Student: The target is a DUF3509 domain-containing protein: MQHIIQVDNTLWALISRLQGKELQTPSRSARFRITTVDANRVVIETGSEDSQLALTRAAFQQTLDYLAGNNHFGQAQAVEISSNHTYEKAGPLCQAARYRAEGKPGRTNITYILPILEQCQAVGIRSTTPNSTWLLP

The starting minibinder is: QLDGDPRAVDIESDGDDPFRFTAVYEGRRYRVRVDDDLEQDPPTLRYGDVRTTIESFSELDFAAAALILAVLAQ

Predicted starting complex, target first:
């Protein structure tokens, strides 16, 4: 078995097939819909006002890089998701997924990246508190 | 105000909604919306008719943008 740790064209094709689908956040308390997937990003809509958020291909790769680089292989090695609006108050996985060059971190995105990767069988998610994730075998 | 204390403003989550938060400044609460216009970077924070852009979601930049909104809303 081989871990999915690279956002190659095969994985991106799997992500692209999710366009139009509705997924749940890691706690399963909220839903979001994938509206557009192009070569460089996924756009989702969520919330009562249909707010939009772009998830860059780079953010997906940064997520997998963090999980692999910190040995989060399998559920016994899960990491807490620990999202927060404020970068410095977020857990390290959330920080890694939204890190941008020049120290200008983006908004929280891990909450939507992980369910997409789960659908592609790249990660597992623990939906009970504390929400956590790991790379699938 | 960008020269000051990034801790003059408290940022509170509004549930799990990534597009809203509450800024608390000088005992007043401001329900702020984050607008993500996909054709516009950086994002805009909005409170009523008052708006400002946010450079990043670091503690300093977030607090500075929220402070600007709170001051302009007075």
């Amino acid at each position: 078995m081989q871990h999915i740790i690279q956002v190659d064209n095969t994985l991106w094709a799997l992500i692209s097939r999710l366009q139009g689908k509705e997924l749940q956040t890691p706690s399963r308390s909220a839903r979001f819909r994938i509206t557009t997937v192009d070569a460089n990003r996924v756009v989702i809509e969520t919330g009562s006002e249909d707010s939009q958020l772009a998830l860059t291909r780079a953010a997906f790769q940064q997520t997998l890089d963090y999980l692999a680089g910190n040995n989060h292989f399998g559920q016994a090695q899960a990491v807490e998701i620990s999202s927060n609006h404020t970068y410095e108050k977020a857990g390290p996985l959330c920080q890694a997924a939204r890190y941008r060059a020049e120290g200008k971190p983006g908004r929280t995105n891990i909450t939507y990246i992980l369910p997409i990767l789960e659908q592609c069988q790249a990660v597992g998610i623990r939906s009970t508190t504390p929400n956590s994730t790991w790379l699938l075998p | 105000q960008l020269d000051g204390d990034p801790r003059a403003v408290d940022i509170e989550s509004d549930g799990d909604d990534p597009f809203r938060f509450t800024a608390v400044y000088e005992g007043r609460r401001y329900r702020v919306r984050v607008d993500d216009d996909l054709e516009q970077d950086p994002p805009t924070l909005r409170y009523g008719d008052v708006r400002t852009t946010i450079e990043s979601f670091s503690e300093l930049d977030f607090a500075a943008a929220a402070l600007i909104l709170a001051v302009l809303a007075q």

Where do they meet?

Tutor: The binder's F19 lies against the target's T46, S51, Q52, L53 and R107, while its F21 and F62 rest on the target's H85. All structures and effects here come from prediction, with no binding measured.

Student: What does F to K at binder position 21 do?

Tutor: The variant is predicted to bind much more weakly, with no reliable pose. A flexible, charged lysine probably cannot replace this strand's aromatic packing against the target's H85.

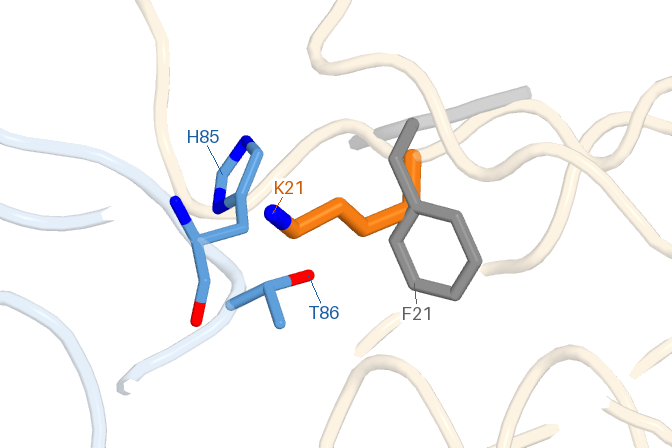
F to K at 21, overlaid on the earlier pose near target H85 and T86, with old side chain gray, new orange and target residues blue. Dashes in these pictures mark polar contacts in a single prediction; the text follows the consensus of the predictions, so the two can differ.

Student: And P to Q at position 18 with S to R at 58?

Tutor: Predicted binding is far worse. These loop residues originally touch the target's Y112 and P105, respectively. Longer side chains may crowd either spot, but the pose is too uncertain to tell.

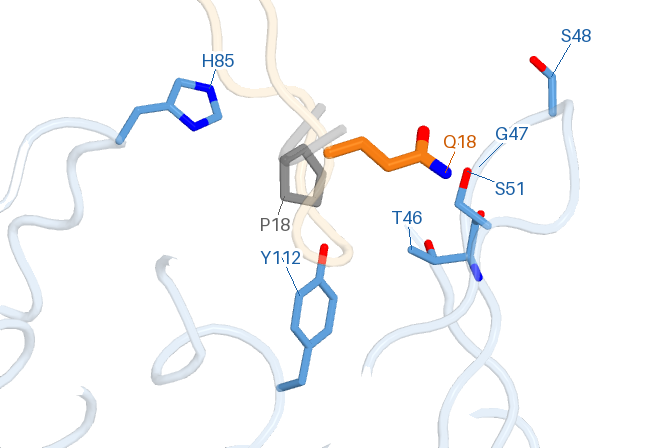
P to Q at 18, overlaid on the earlier pose near target T46, S51 and Y112.

Student: V to I at position 34?

Tutor: It is predicted to bind more tightly and becomes the best design so far. The larger strand residue only grazes the target's R107, where valine packs, so direct contact explains little. Elsewhere, the binder's D16 and S58 gain hydrogen bonds to the target's T25 and E88.

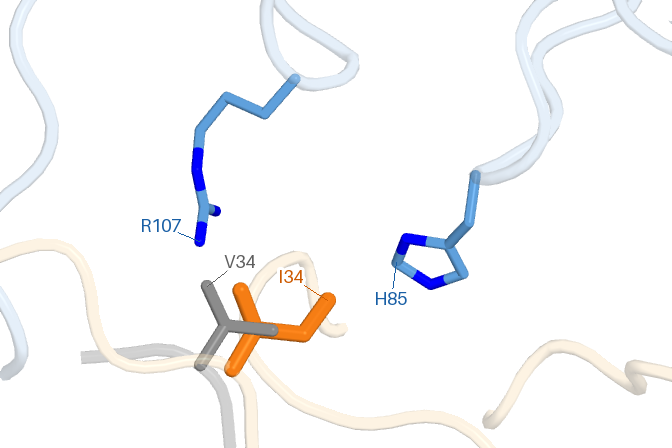
V to I at 34, with target H85 and R107.

Student: F to H at position 19 with S to G at 58?

Tutor: This pair is predicted to bind much worse and cannot be placed reliably. It removes phenylalanine's broad packing and serine's bond to the target's E88, though neither can be blamed individually.

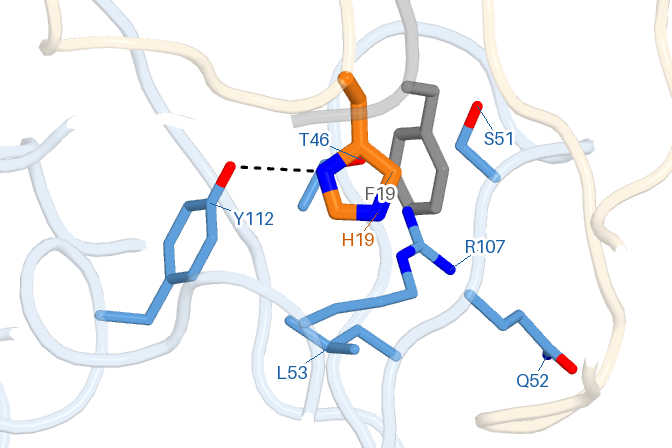
F to H at 19, with target T46, S51, Q52 and R107.

Student: S to L at position 13, D to S at 16 and S to Q at 56?

Tutor: The variant is predicted to bind far more weakly, its placement unclear. Among these loop residues, S13 brushes the target's H85 and S56 contacts its K104 and P105. D16 hydrogen-bonds to the target's T25, S27 and S29, hydroxyls that a shorter serine may struggle to bridge.

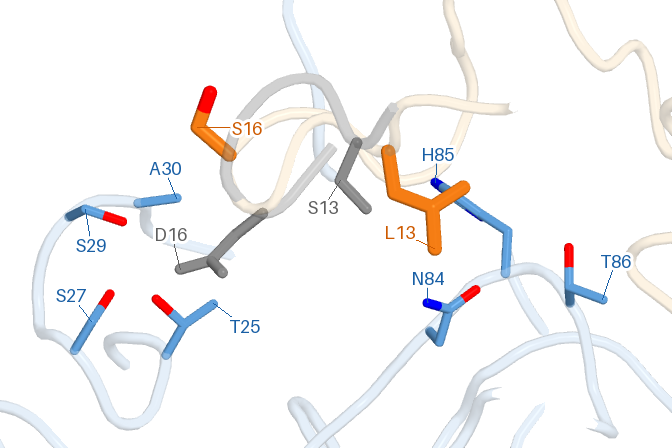
D to S at 16 and S to L at 13, overlaid on the earlier pose near target T25, S27, S29 and H85.

Student: P to A at position 18 with F to H at 19?

Tutor: Together they are predicted to bind better, and both are kept. Alanine gives up proline's packing on the target's T46 and L53 but adds a backbone hydrogen bond to its Y112. Histidine covers less surface than phenylalanine, yet hydrogen-bonds to the target's T46 and Q52 backbone. Given the earlier histidine variant, its value apparently depends on the accompanying mutation.

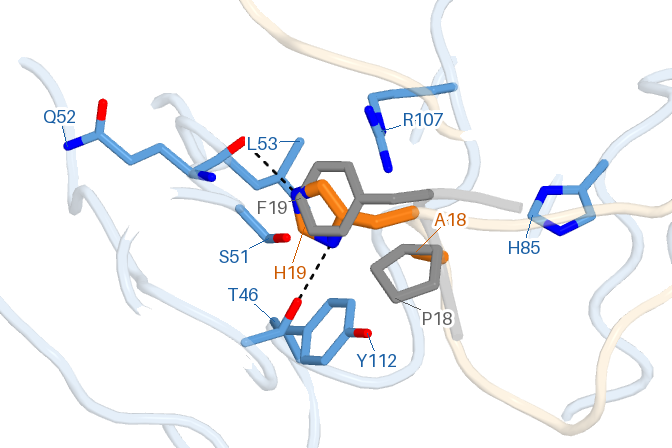
F to H at 19 and P to A at 18, with target T46, Q52, R107 and Y112.

Student: L to V at position 38, S to W at 56 and E to M at 59?

Tutor: Much weaker binding is predicted. The shorter valine still touches the target's V43, Q52 and L53 but loses A54. Tryptophan trades the target's P105 for R100, and methionine, in the binder's helix, adds packing on the target's E88 and K89. No single cause stands out.

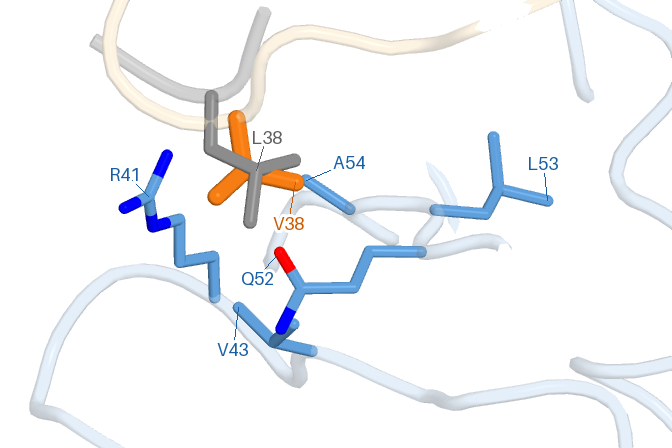
L to V at 38, with target V43, Q52, L53 and A54.

Student: D to E at position 10, G to P at 15 and S to G at 58?

Tutor: This variant is predicted to bind more tightly, so all three carry forward. Position 10 stays out of contact, and glycine 58 loosens the packing on the target's P105. Proline 15 gains a backbone hydrogen bond to the target's T111, and the binder's S13 now engages the target's N84 and H85. A stiffer loop may help, though no variant isolates it.

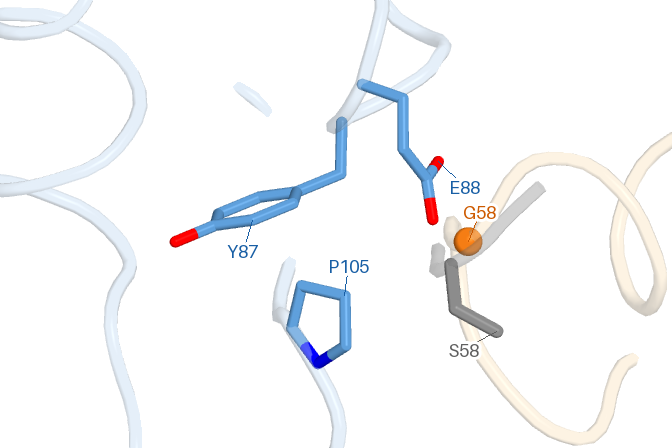
S to G at 58, with target Y87, E88 and P105.

Student: D to I at position 35?

Tutor: It is predicted to bind worse. This strand position gains contact with the target's D50, an unpromising partner for a hydrophobic side chain. The binder shifts, and its D17 and R20 lose backbone hydrogen bonds to the target's H85.

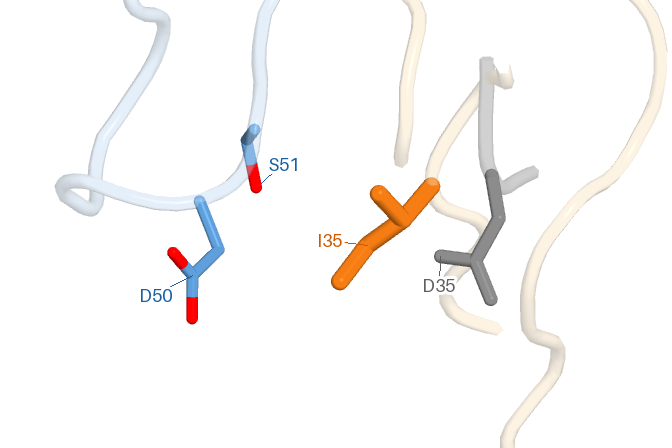
D to I at 35, with target D50 and S51.

Student: E to D at position 55?

Tutor: The prediction is weaker binding. Glutamate in this loop forms a salt bridge with the target's K104, which the shorter aspartate scarcely reaches. The binder's E59 also loses its contacts with the target's T86 and E88.

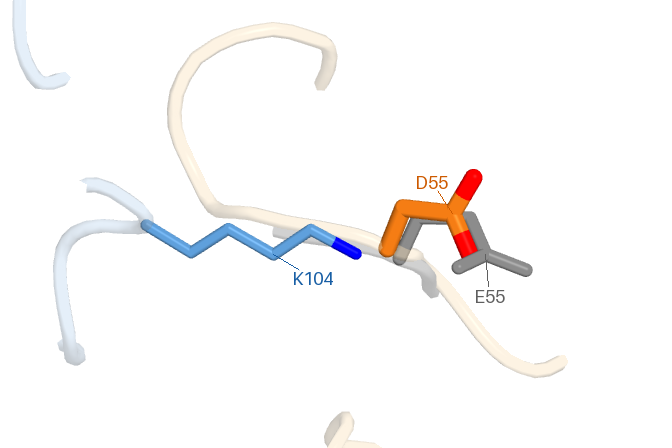
E to D at 55, with target K104.

Student: D to E at position 49?

Tutor: The variant is predicted to bind more weakly. Neither acid in this loop touches the target steadily, yet the binder moves and loses those same backbone bonds to the target's H85. Local contacts do not explain why.

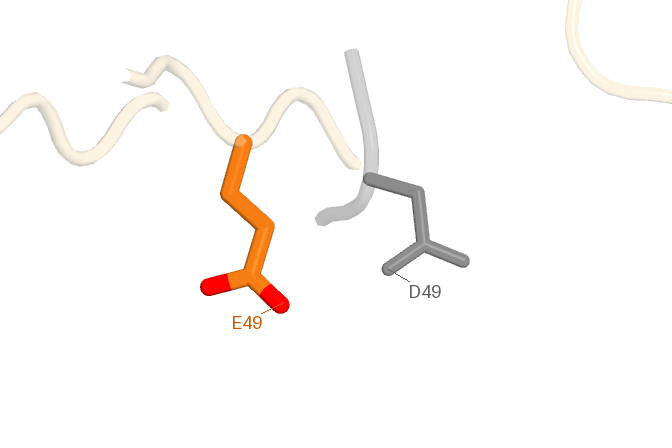
D to E at 49, with the old binder overlaid on the new pose.

Student: D to S at position 14, L to T at 38 and D to N at 41?

Tutor: Predicted binding is worse. Position 14 skims the target's H85 either way. Small, polar threonine loses leucine's packing on the target's V43, Q52 and L53, and neutral asparagine loses a salt bridge to its R100. Either loss could matter.

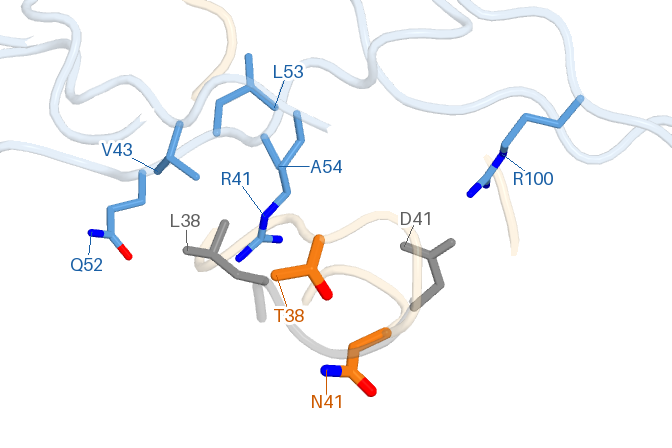
L to T at 38 and D to N at 41, with target V43, Q52, L53 and R100.

Student: S to R at position 56 with F to P at 62?

Tutor: They are predicted to bind far worse. The pose shifts, position 56 leaves the target's K104, and position 62 leaves its H85 and T86. Arginine may repel that lysine, while proline removes an aromatic ring and could distort the binder's helix.

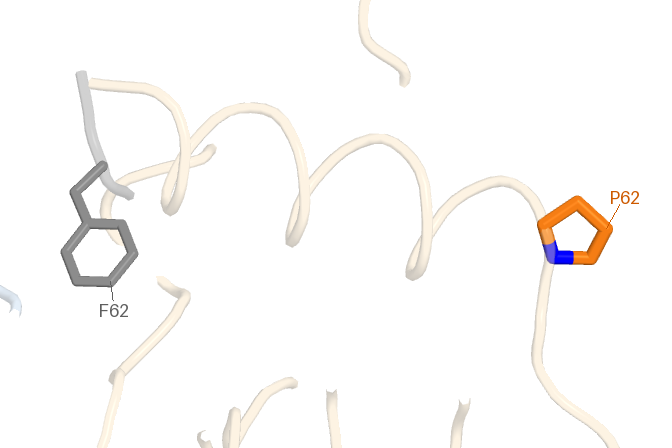
F to P at 62, with the old binder overlaid on the new pose.

Student: F to E at position 57?

Tutor: It is predicted to bind much more weakly. This loop phenylalanine packs against the target's G106 and R107, and pairs its backbone with the target's Y87 and P105. Glutamate keeps none of that and the binder shifts, suggesting the ring holds the loop in place.

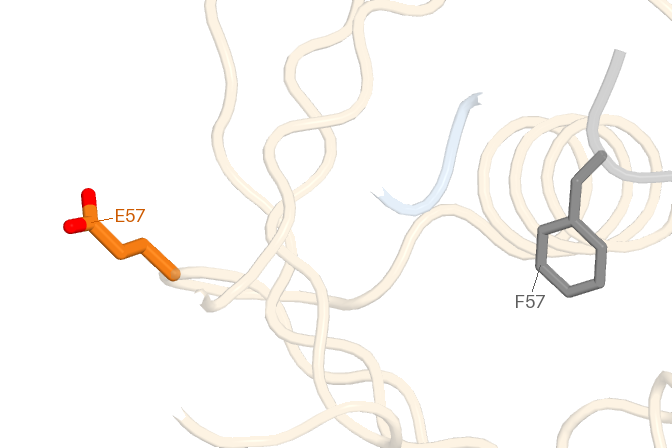
F to E at 57, with the old binder overlaid on the new pose.

Student: T to V at position 22, E to D at 55 and A to K at 63?

Tutor: The trio is predicted to bind better and becomes the best design so far. Contacts do not explain it: position 22 has none, aspartate loses the salt bridge to the target's K104, and lysine approaches its like-charged K89. Since aspartate alone is unfavorable, one or both companions presumably compensate.

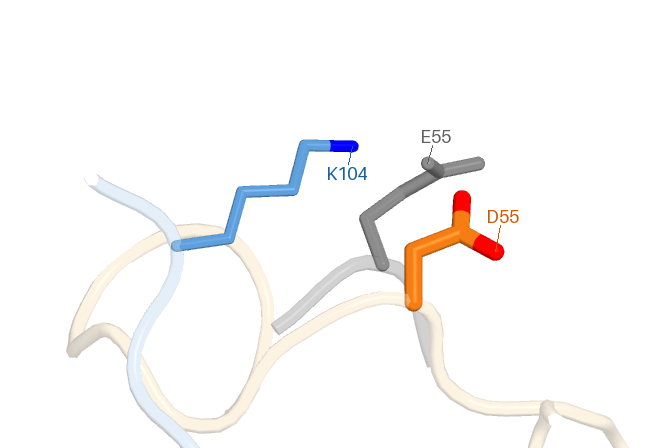
E to D at 55, with target K104.

Student: L to P at position 2, D to I at 35 and T to P at 53?

Tutor: Far weaker binding is predicted. Neither proline reaches the target, though the one at 53 may disrupt a binder strand. Isoleucine again meets an acid, now the target's E49, and the shifted binder loses backbone bonds to the target's H85 and R107.

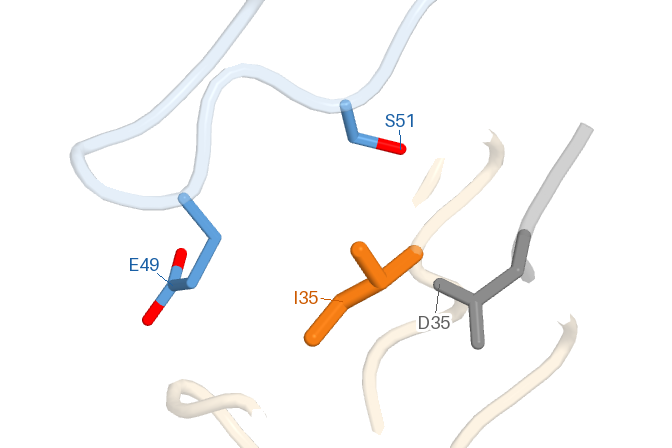
D to I at 35, with target E49 and S51.

Student: Which design is best overall?

Tutor: The one carrying E10, P15, A18, H19, V22, I34, D55, G58 and K63, which is predicted to bind far better than the start: QLDGDPRAVEIESDPDDAHRFVAVYEGRRYRVRIDDDLEQDPPTLRYGDVRTTIDSFGELDFKAAALILAVLAQ

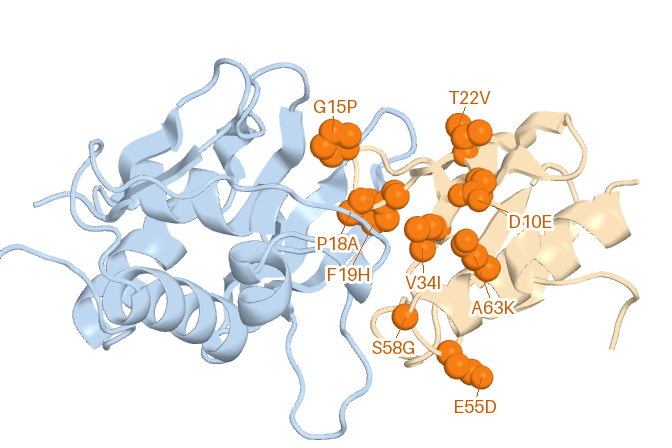
The final complex, target pale blue and binder pale orange, with mutated side chains as orange spheres.

Student: So what does this target want?

Tutor: The predictions favor aromatic rings at binder positions 21 and 57, against the target's H85 and R107, and probably at 62. They favor a loop that offers hydrogen bonds: D16 to the target's T25, S27 and S29, and small A18 paired with polar H19 near its Y112 and T46. Isoleucine suits binder position 34, and leucine seems to suit 38, over the target's V43 and L53.

Avoid charges in place of the rings at 21 and 57, isoleucine at 35 and, more tentatively, larger residues at 56. Above all, preserve the backbone bonds from binder positions 17 and 20 to the target's H85, which repeatedly vanish in variants predicted to bind worse.